The target is an antitoxin from Pantoea.

Target sequence: MRYPVDVIPSSCGFIIFCRDIPEAQGHGETSECALQNCRETLIAVLDDRFTAREAIPLPGEVDGHFIDVPLSIAAKVLLLNEVVEQGVSNSELAKRIGLPRQEITRILNLNHTTKIDTIQKAMSALGKTLMLRVC

Starting binder sequence: SRAEELIEEFFEAFERLPPPGSAFKLYKKVLNELKEMGEEEEMKELRKEFRAKVPRKVEKILLENEENQ

Here is the predicted structure of the unmutated complex.
């Protein structure tokens, strides 16, 4: 999952702007520093969207610079978006999967590790199939 | 209210900050303060307004860069 970014020169270095997630920005004296700062901000922004239970915009086409989101985070992003779109409560999802509600809270939190098979079970309970490709 | 004052103070500081990305740490600090106060509706409003204003600030920077070329 790769989010396209714009690299904007400024008088004090560089500003990195993520097109699809407006609050994810970075700055630095070098483009490399600005990119690293934007990456850290992007992850923190994703974490905040999980806390707010708000859909995360999926990335558009990459035509230049980008930030790569770890697969473990990307899988949770897809799950969050489906949960938000369907309006399914944590209690309802817990019932469908056969897990405690506290476990659903952990699955929908970027600061907890979740097995990929558990994310797949959650997606299946929402009527969706999580699939992987090697390119 | 105190929640409204925090949000107003944040956006006053936001407008003075040079790059929009530098504001994210201050934004998270204000969100955490509102959370400690139990101000859930004000947190929603802060998120909404911040998401709208960051792209506008980037657009201003891009326009300024074009005018200086």
């Amino acid at each position: 999952m790769r989010y396209p970014v714009d690299v904007i020169p400024s008088s004090c270095g560089f500003i990195i702007f993520c097109r699809d997630i407006p609050e994810a920005q970075g700055h630095g004296e070098t483009s490399e520093c600005a990119l690293q700062n934007c990456r850290e901000t992007l992850i923190a922004v994703l974490d905040d969207r999980f806390t707010a239970r708000e859909a995360i915009p999926l990335p558009g086409e990459v035509d230049g610079h980008f930030i790569d989101v770890p697969l473990s985070i990307a899988a949770k992003v897809l799950l969050l978006n489906e949960v938000v779109e369907q309006g399914v409560s944590n209690s309802e999802l817990a019932k469908r999967i056969g897990l405690p509600r506290q476990e659903i809270t952990r699955i929908l939190n970027l600061n907890h590790t979740t097995k990929i098979d558990t994310i797949q079970k959650a997606m299946s309970a929402l009527g969706k199939t999580l699939m992987l490709r090697v390119c | 209210s105190r929640a409204e004052e925090l949000i107003e103070e944040f956006f006053e500081a936001f407008e003075r900050l040079p790059p929009p990305g530098s504001a994210f740490k201050l934004y998270k600090k204000v969100l955490n303060e509102l959370k400690e106060m139990g101000e859930e509706e004000e947190m929603k409003e802060l998120r909404k307004e911040f998401r709208a204003k960051v792209p506008r600030k980037v657009e201003k920077i891009l326009l300024e860069n074009e005018e200086n070329q």

All structures and binding effects described here are computed predictions, not experimental measurements.

Here L62K is examined. Binding to the target is predicted to be enhanced by it. In the binder's third helix, Leu62 rests against the target's Ile8. Lysine keeps that contact and adds a salt bridge to the target's Asp6, while binder Ile61 gains contact with target Phe17. Lysine probably suits this spot because its carbon chain can cover a nonpolar residue while its charged tip reaches an acid. This mutant becomes the baseline.

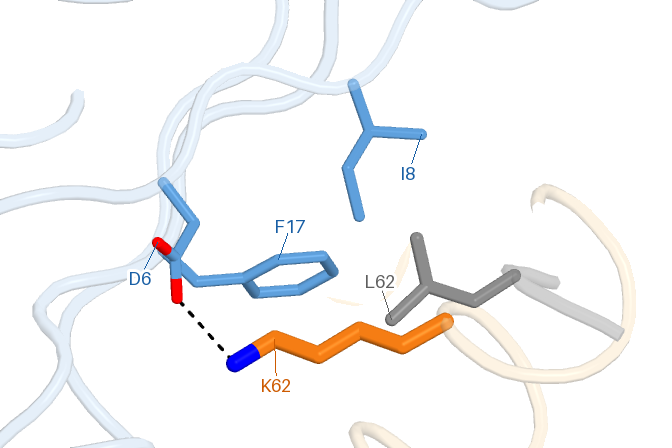
L62K, with the old side chain in gray, the new one in orange, and target residues Asp6, Ile8 and Phe17 in blue. The close-ups each come from a single predicted structure, whose polar contacts are dashed; the text goes by what most predictions agree on, which may be fewer bonds.

Annotation for I61V: predicted to be affinity-neutral. Isoleucine and valine at this third-helix position both lie against the target's Phe17, so the extra carbon of isoleucine seems to add little. The baseline keeps Ile61.

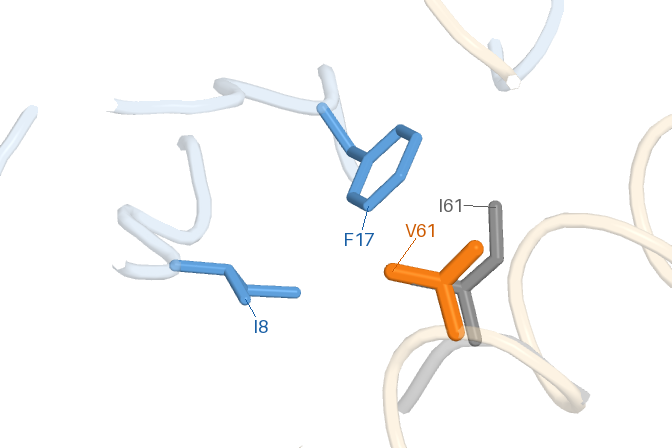
I61V beside target residues Ile8 and Phe17.

Following F24L and R47K, this binder is expected to bind the target far less tightly. Phe24, in the binder's second helix, sits on the target's helical residues Thr41, Ala44 and Val45, whereas leucine meets Glu23 instead. In the third helix, Arg47 pairs with target Asp48 and touches Ala52, whereas lysine pairs with Glu54. The binder shifts, and its Tyr27 and Arg51 also lose their bonds to Asp48. Either mutation could be responsible, and neither is kept.

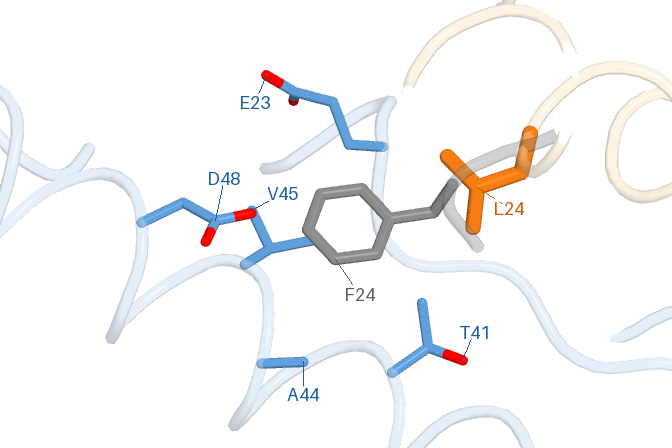
F24L with target residues Glu23, Thr41, Ala44, Val45 and Asp48.

Here P20L and N65E are examined. Predicted binding is essentially unaffected by them. The binder's loop residue Pro20 lies against target Phe17 and Gln25, while leucine only grazes Gln25. In the third helix, glutamate keeps Asn65's contact with target Ile8 and adds Ser10 and Ile15, and binder Gln69 gains a hydrogen bond to the backbone of target Pro9. Losses and gains may cancel. The baseline stays as it is.

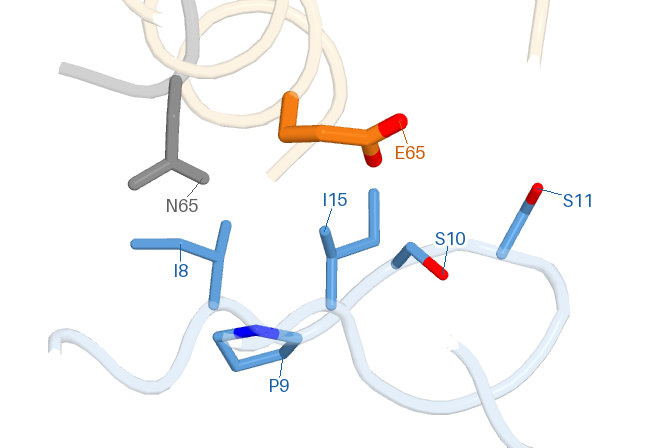
N65E with target residues Ile8, Pro9, Ser10, Ser11 and Ile15.

Annotation for V54M: affinity-neutral in the model. Val54, in the binder's third helix, covers the target's loop residues Pro22 and Glu23. The longer methionine does the same and reaches Gln25, and binder Pro20 picks up target Ile15. The added contact brings no clear benefit, suggesting that valine is already large enough, and it stays.

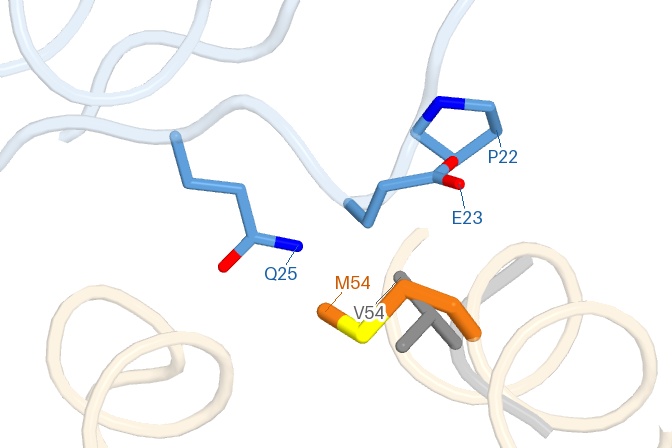
V54M beside target residues Pro22, Glu23 and Gln25.

Following K25P and Q69N, this binder is predicted to bind the target more tightly. Neither lysine nor proline at position 25, in the second helix, makes lasting contact with the target. At the binder's tail, Asn69 just brushes target Pro9, where Gln69 has no stable partner. The clearer gains lie elsewhere: binder Pro20, Ser22 and Asn65 now meet target Ile15, Gln25 and Pro9, respectively. Proline may restrain the nearby loop in a useful shape, but the two effects cannot be separated. Both mutations enter the baseline.

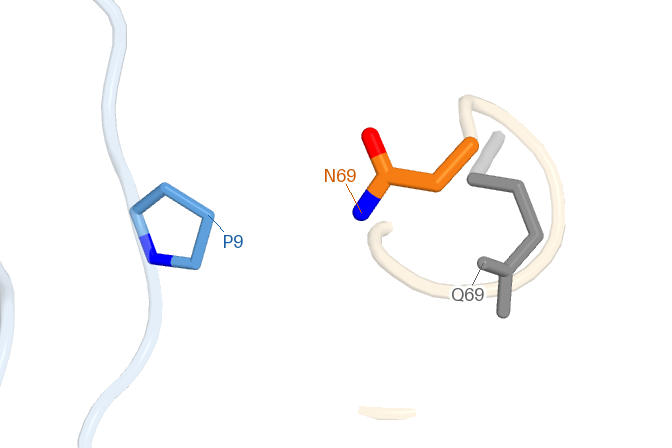
Q69N beside target residue Pro9.

Here S22L, V58T and N65L are examined. Modelled binding is diminished by them. In the binder's loop, leucine gives up Ser22's contact with target Gln25. In the third helix, Thr58 stays on target Phe17, as valine does, and adds a hydrogen bond to Gln25, while Leu65 keeps target Ile8 and trades Pro9 for Ile15. This mix of gains and losses does not clearly explain the decline. All three mutations are dropped.

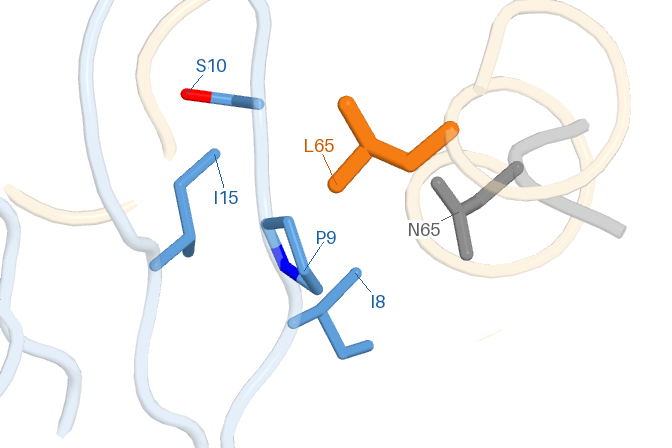
N65L with target residues Ile8, Pro9, Ser10 and Ile15.

Annotation for R47Q, R51Q and I61Y: predicted to be strongly affinity-reducing. All lie in the binder's third helix. Arg47 forms a salt bridge with target Asp48, and Arg51 with Glu23, Asp48 and Glu54. The neutral glutamines leave only glancing contacts from position 47 and a hydrogen bond from position 51 to Glu54. Tyr61 keeps target Phe17 and adds Ile15, while binder Pro20 and Ser22 lose contacts. Lost charge pairing is the likeliest cause, even though Arg51 sits close to the target's positive Arg49, but tyrosine may contribute. The baseline is unchanged.

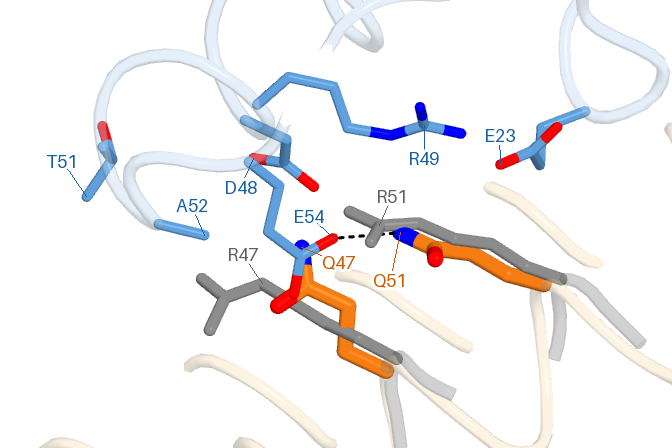
R51Q and R47Q with target residues Glu23, Asp48, Arg49, Ala52 and Glu54.

Following F24L and L31H, this binder is expected to hold the target much less tightly. Both mutations are in the second helix, where Phe24 covers target Thr41, Ala44 and Val45, and Leu31 only skims Asp48. The mutant cannot be placed reliably on the target, so its contacts are unknown. A second large loss involving F24L points toward the missing aromatic ring, although leucine again has company. Neither mutation is carried forward.

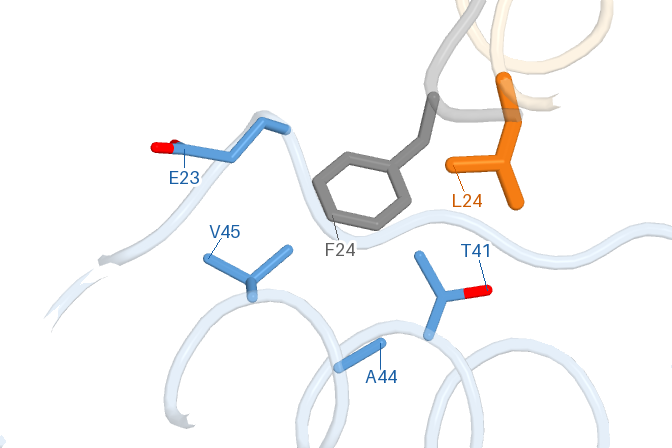
F24L, with the mutant laid onto the earlier design's pose, near target residues Glu23, Thr41, Ala44 and Val45.

Here F24Y is examined alone. Binding is predicted to be diminished by it. Tyrosine occupies the same target patch of Thr41, Ala44 and Val45, but binder Tyr27 loses its hydrogen bond to target Asp48. In the binder's loop, Ser22 leaves target Gln25, and Pro19 replaces Pro20 against target His27. The added hydroxyl may fit poorly on this largely nonpolar surface and disturb its neighbors. Phe24 stays.

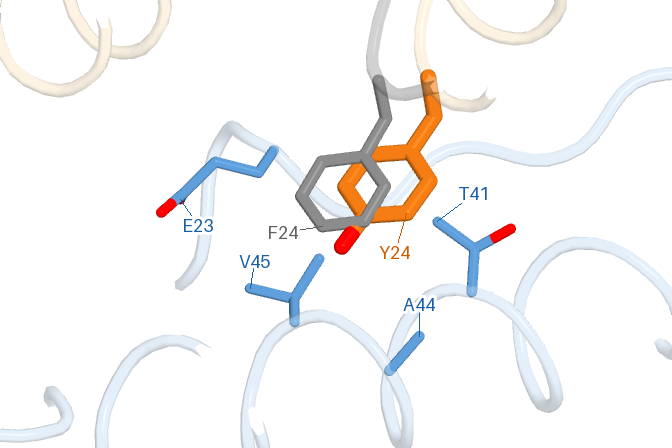
F24Y with target residues Glu23, Thr41, Ala44 and Val45.

Annotation for F24Y with K62H: strongly affinity-reducing, as computed. Tyr24 again keeps phenylalanine's contacts, and binder Tyr27 and Ser22 again lose theirs. His62 still touches target Asp6 and Ile8 but lacks lysine's salt bridge, and binder Asn65 comes off target Pro9. Since this mutant fares worse than F24Y alone, K62H appears to carry its own cost, plausibly because histidine is shorter and mostly uncharged. Both mutations are set aside.

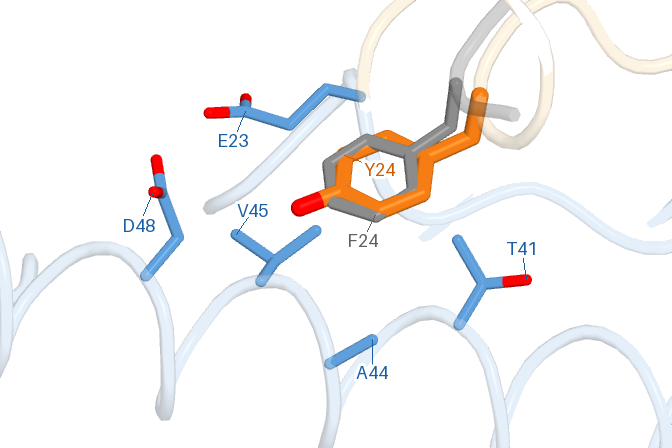
F24Y among target residues Glu23, Thr41, Ala44, Val45 and Asp48.

Following F24Y, K28H and P55I, this binder is predicted to bind far less tightly. Tyr24 keeps target Thr41 and Val45 but loses Ala44. One helical turn along, Lys28's salt bridge to target Asp48 gives way to a faint contact between histidine and Ala44. In the third helix, Ile55 sits on target Pro22 just as proline does. The binder's loop also rearranges, and Gly21 loses its backbone hydrogen bond to target Gln25. The missing charge may explain the drop beyond F24Y alone, though P55I cannot be excluded. None is retained.

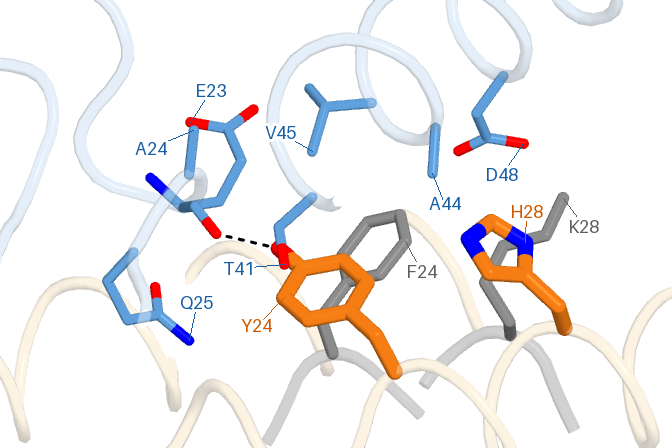
F24Y and K28H with target residues Glu23, Gln25, Thr41, Ala44, Val45 and Asp48.

Here F24M, L31N and R51M are examined. Predicted binding is greatly diminished by them. The binder gives up the ring that covers target Thr41, Ala44 and Val45, a leucine at the edge of Asp48, and the arginine that pairs with Glu23, Asp48 and Glu54. No dependable arrangement of the complex emerges, so new contacts cannot be described. Flexible, neutral methionine presumably replaces neither a flat ring nor a positive charge well. The baseline stands.

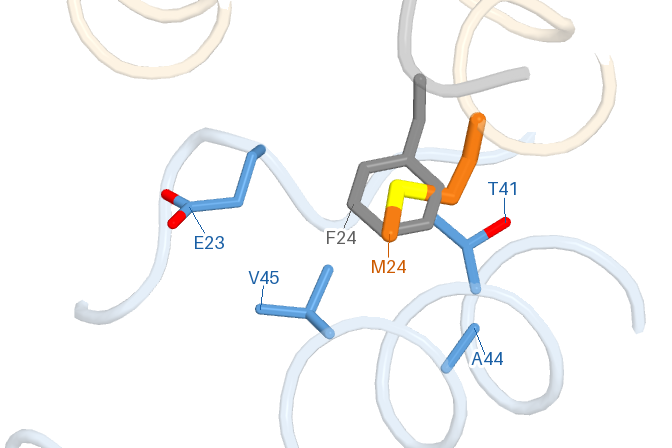
F24M near target residues Glu23, Thr41, Ala44 and Val45.

Annotation for P19F: expected to be strongly affinity-reducing. Pro19, in the binder's loop, makes only marginal contact with target Ile15. Phenylalanine settles onto both Ile15 and His27, but binder Pro20 loses those same partners and moves to target Gln25, which binder Ser22 leaves. The bulky ring seems to displace its neighbor, and removing proline may also loosen the loop. Pro19 is kept.

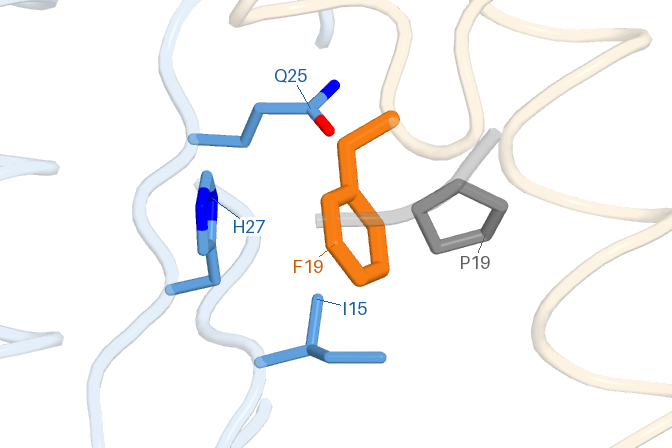
P19F, with the old binder laid onto the new pose, beside target residues Ile15, Gln25 and His27.

Following F24W, I61M and N65I, this binder is predicted to bind the target more tightly. Trp24 keeps target Thr41, Ala44 and Val45 and extends to Glu23 and Asp48. Met61 stays on target Phe17, as isoleucine does. Ile65 exchanges asparagine's contacts with target Ile8 and Pro9 for Ile15 and Phe17, and binder Lys62 also reaches Phe17. A broader ring without tyrosine's hydroxyl and fuller nonpolar cover of the target's strands could both help, but no mutation can be credited alone. All three join the baseline.

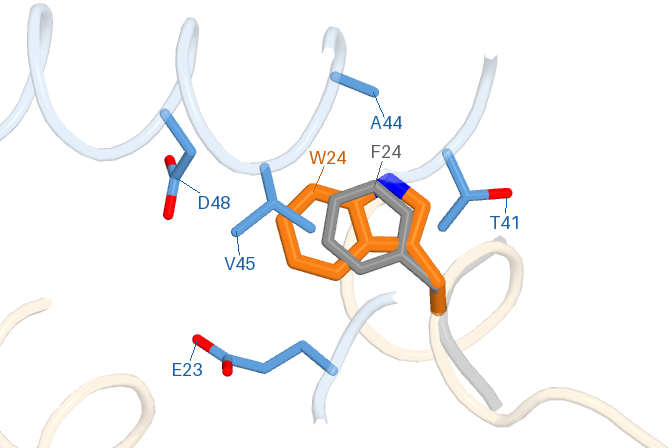
F24W with target residues Glu23, Thr41, Ala44, Val45 and Asp48.

Here P19F and K60R are examined. Computed binding is sharply diminished by them. Position 60, in the third helix, has no persistent target contact as lysine or arginine. Phe19 once more takes target Ile15 and His27 from binder Pro20, and binder Trp24 loses target Glu23. The resemblance to P19F alone makes that mutation the probable cause. Neither is adopted.

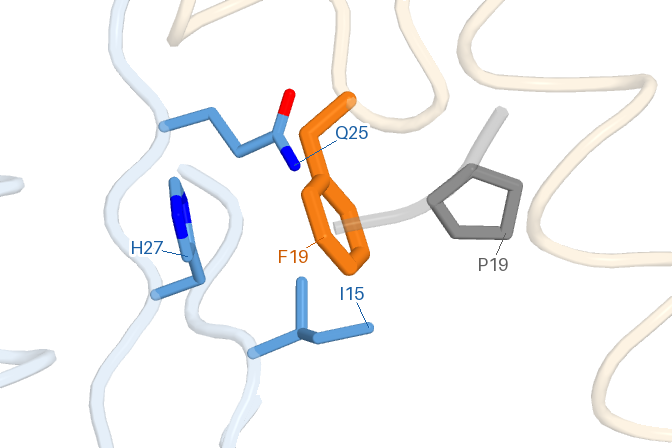
P19F beside target residues Ile15, Gln25 and His27.

Annotation for F50L and N69S: predicted to be strongly affinity-reducing. Phe50, in the binder's third helix, leans on target Glu23, and the terminal Asn69 hydrogen-bonds to the backbone of target Pro9 in this baseline. Neither replacement holds a stable contact, and binder Ile65 slips off target Phe17. Both smaller side chains may simply fall short of their partners, though their shares of the loss are unknown. The mutant is discarded.

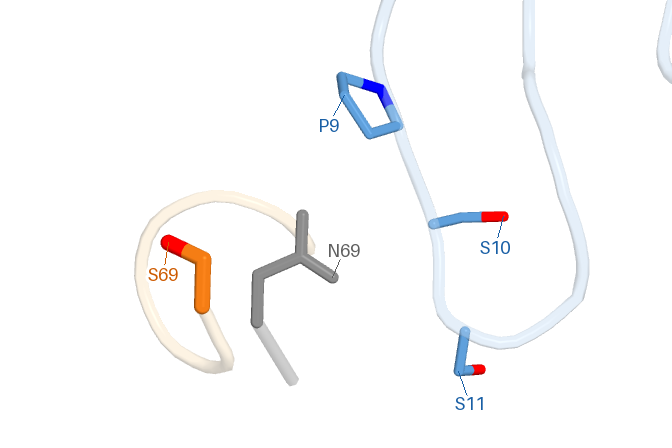
N69S with target residues Pro9, Ser10 and Ser11.

The best design overall carries F24W, K25P, I61M, L62K, N65I and Q69N. Its interface is modelled with confidence, and it is predicted to bind far better than the starting binder.

Final binder sequence: SRAEELIEEFFEAFERLPPPGSAWPLYKKVLNELKEMGEEEEMKELRKEFRAKVPRKVEKMKLEIEENN

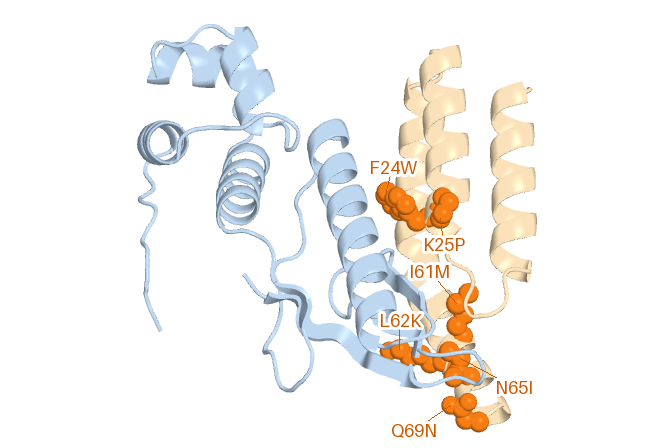
The whole final complex, with the target in pale blue, the binder in pale orange, and side chains that differ from the start as orange spheres.

The predictions favor a large aromatic residue at binder position 24, over the target's Thr41, Ala44 and Val45. Phenylalanine serves and tryptophan appears in the best design, whereas tyrosine is unfavorable and every mutant with leucine or methionine there fares very poorly. The target's acidic Asp48 and Glu54 appear to call for positive partners, supplied by binder Lys28, Arg47 and Arg51, with a supporting hydrogen bond from Tyr27. Binder position 62 favors lysine, which joins nonpolar contact to a salt bridge with target Asp6.

The favored design covers the target's Ile15, Phe17 and Pro22 with nonpolar side chains at binder positions 54, 55, 58, 61 and 65, and modest changes in size at 54 and 61 make little difference. It keeps a compact loop from Pro19 to Ser22 along target Ile15, Gln25 and His27, with the binder's Pro25 nearby. It also places Phe50 on target Glu23 and Asn69 by the backbone of target Pro9. The predictions argue against a bulky ring at binder position 19 and, on the evidence of combined mutants, against neutralizing the positive interface residues or shortening the side chains at 50 and 69 together.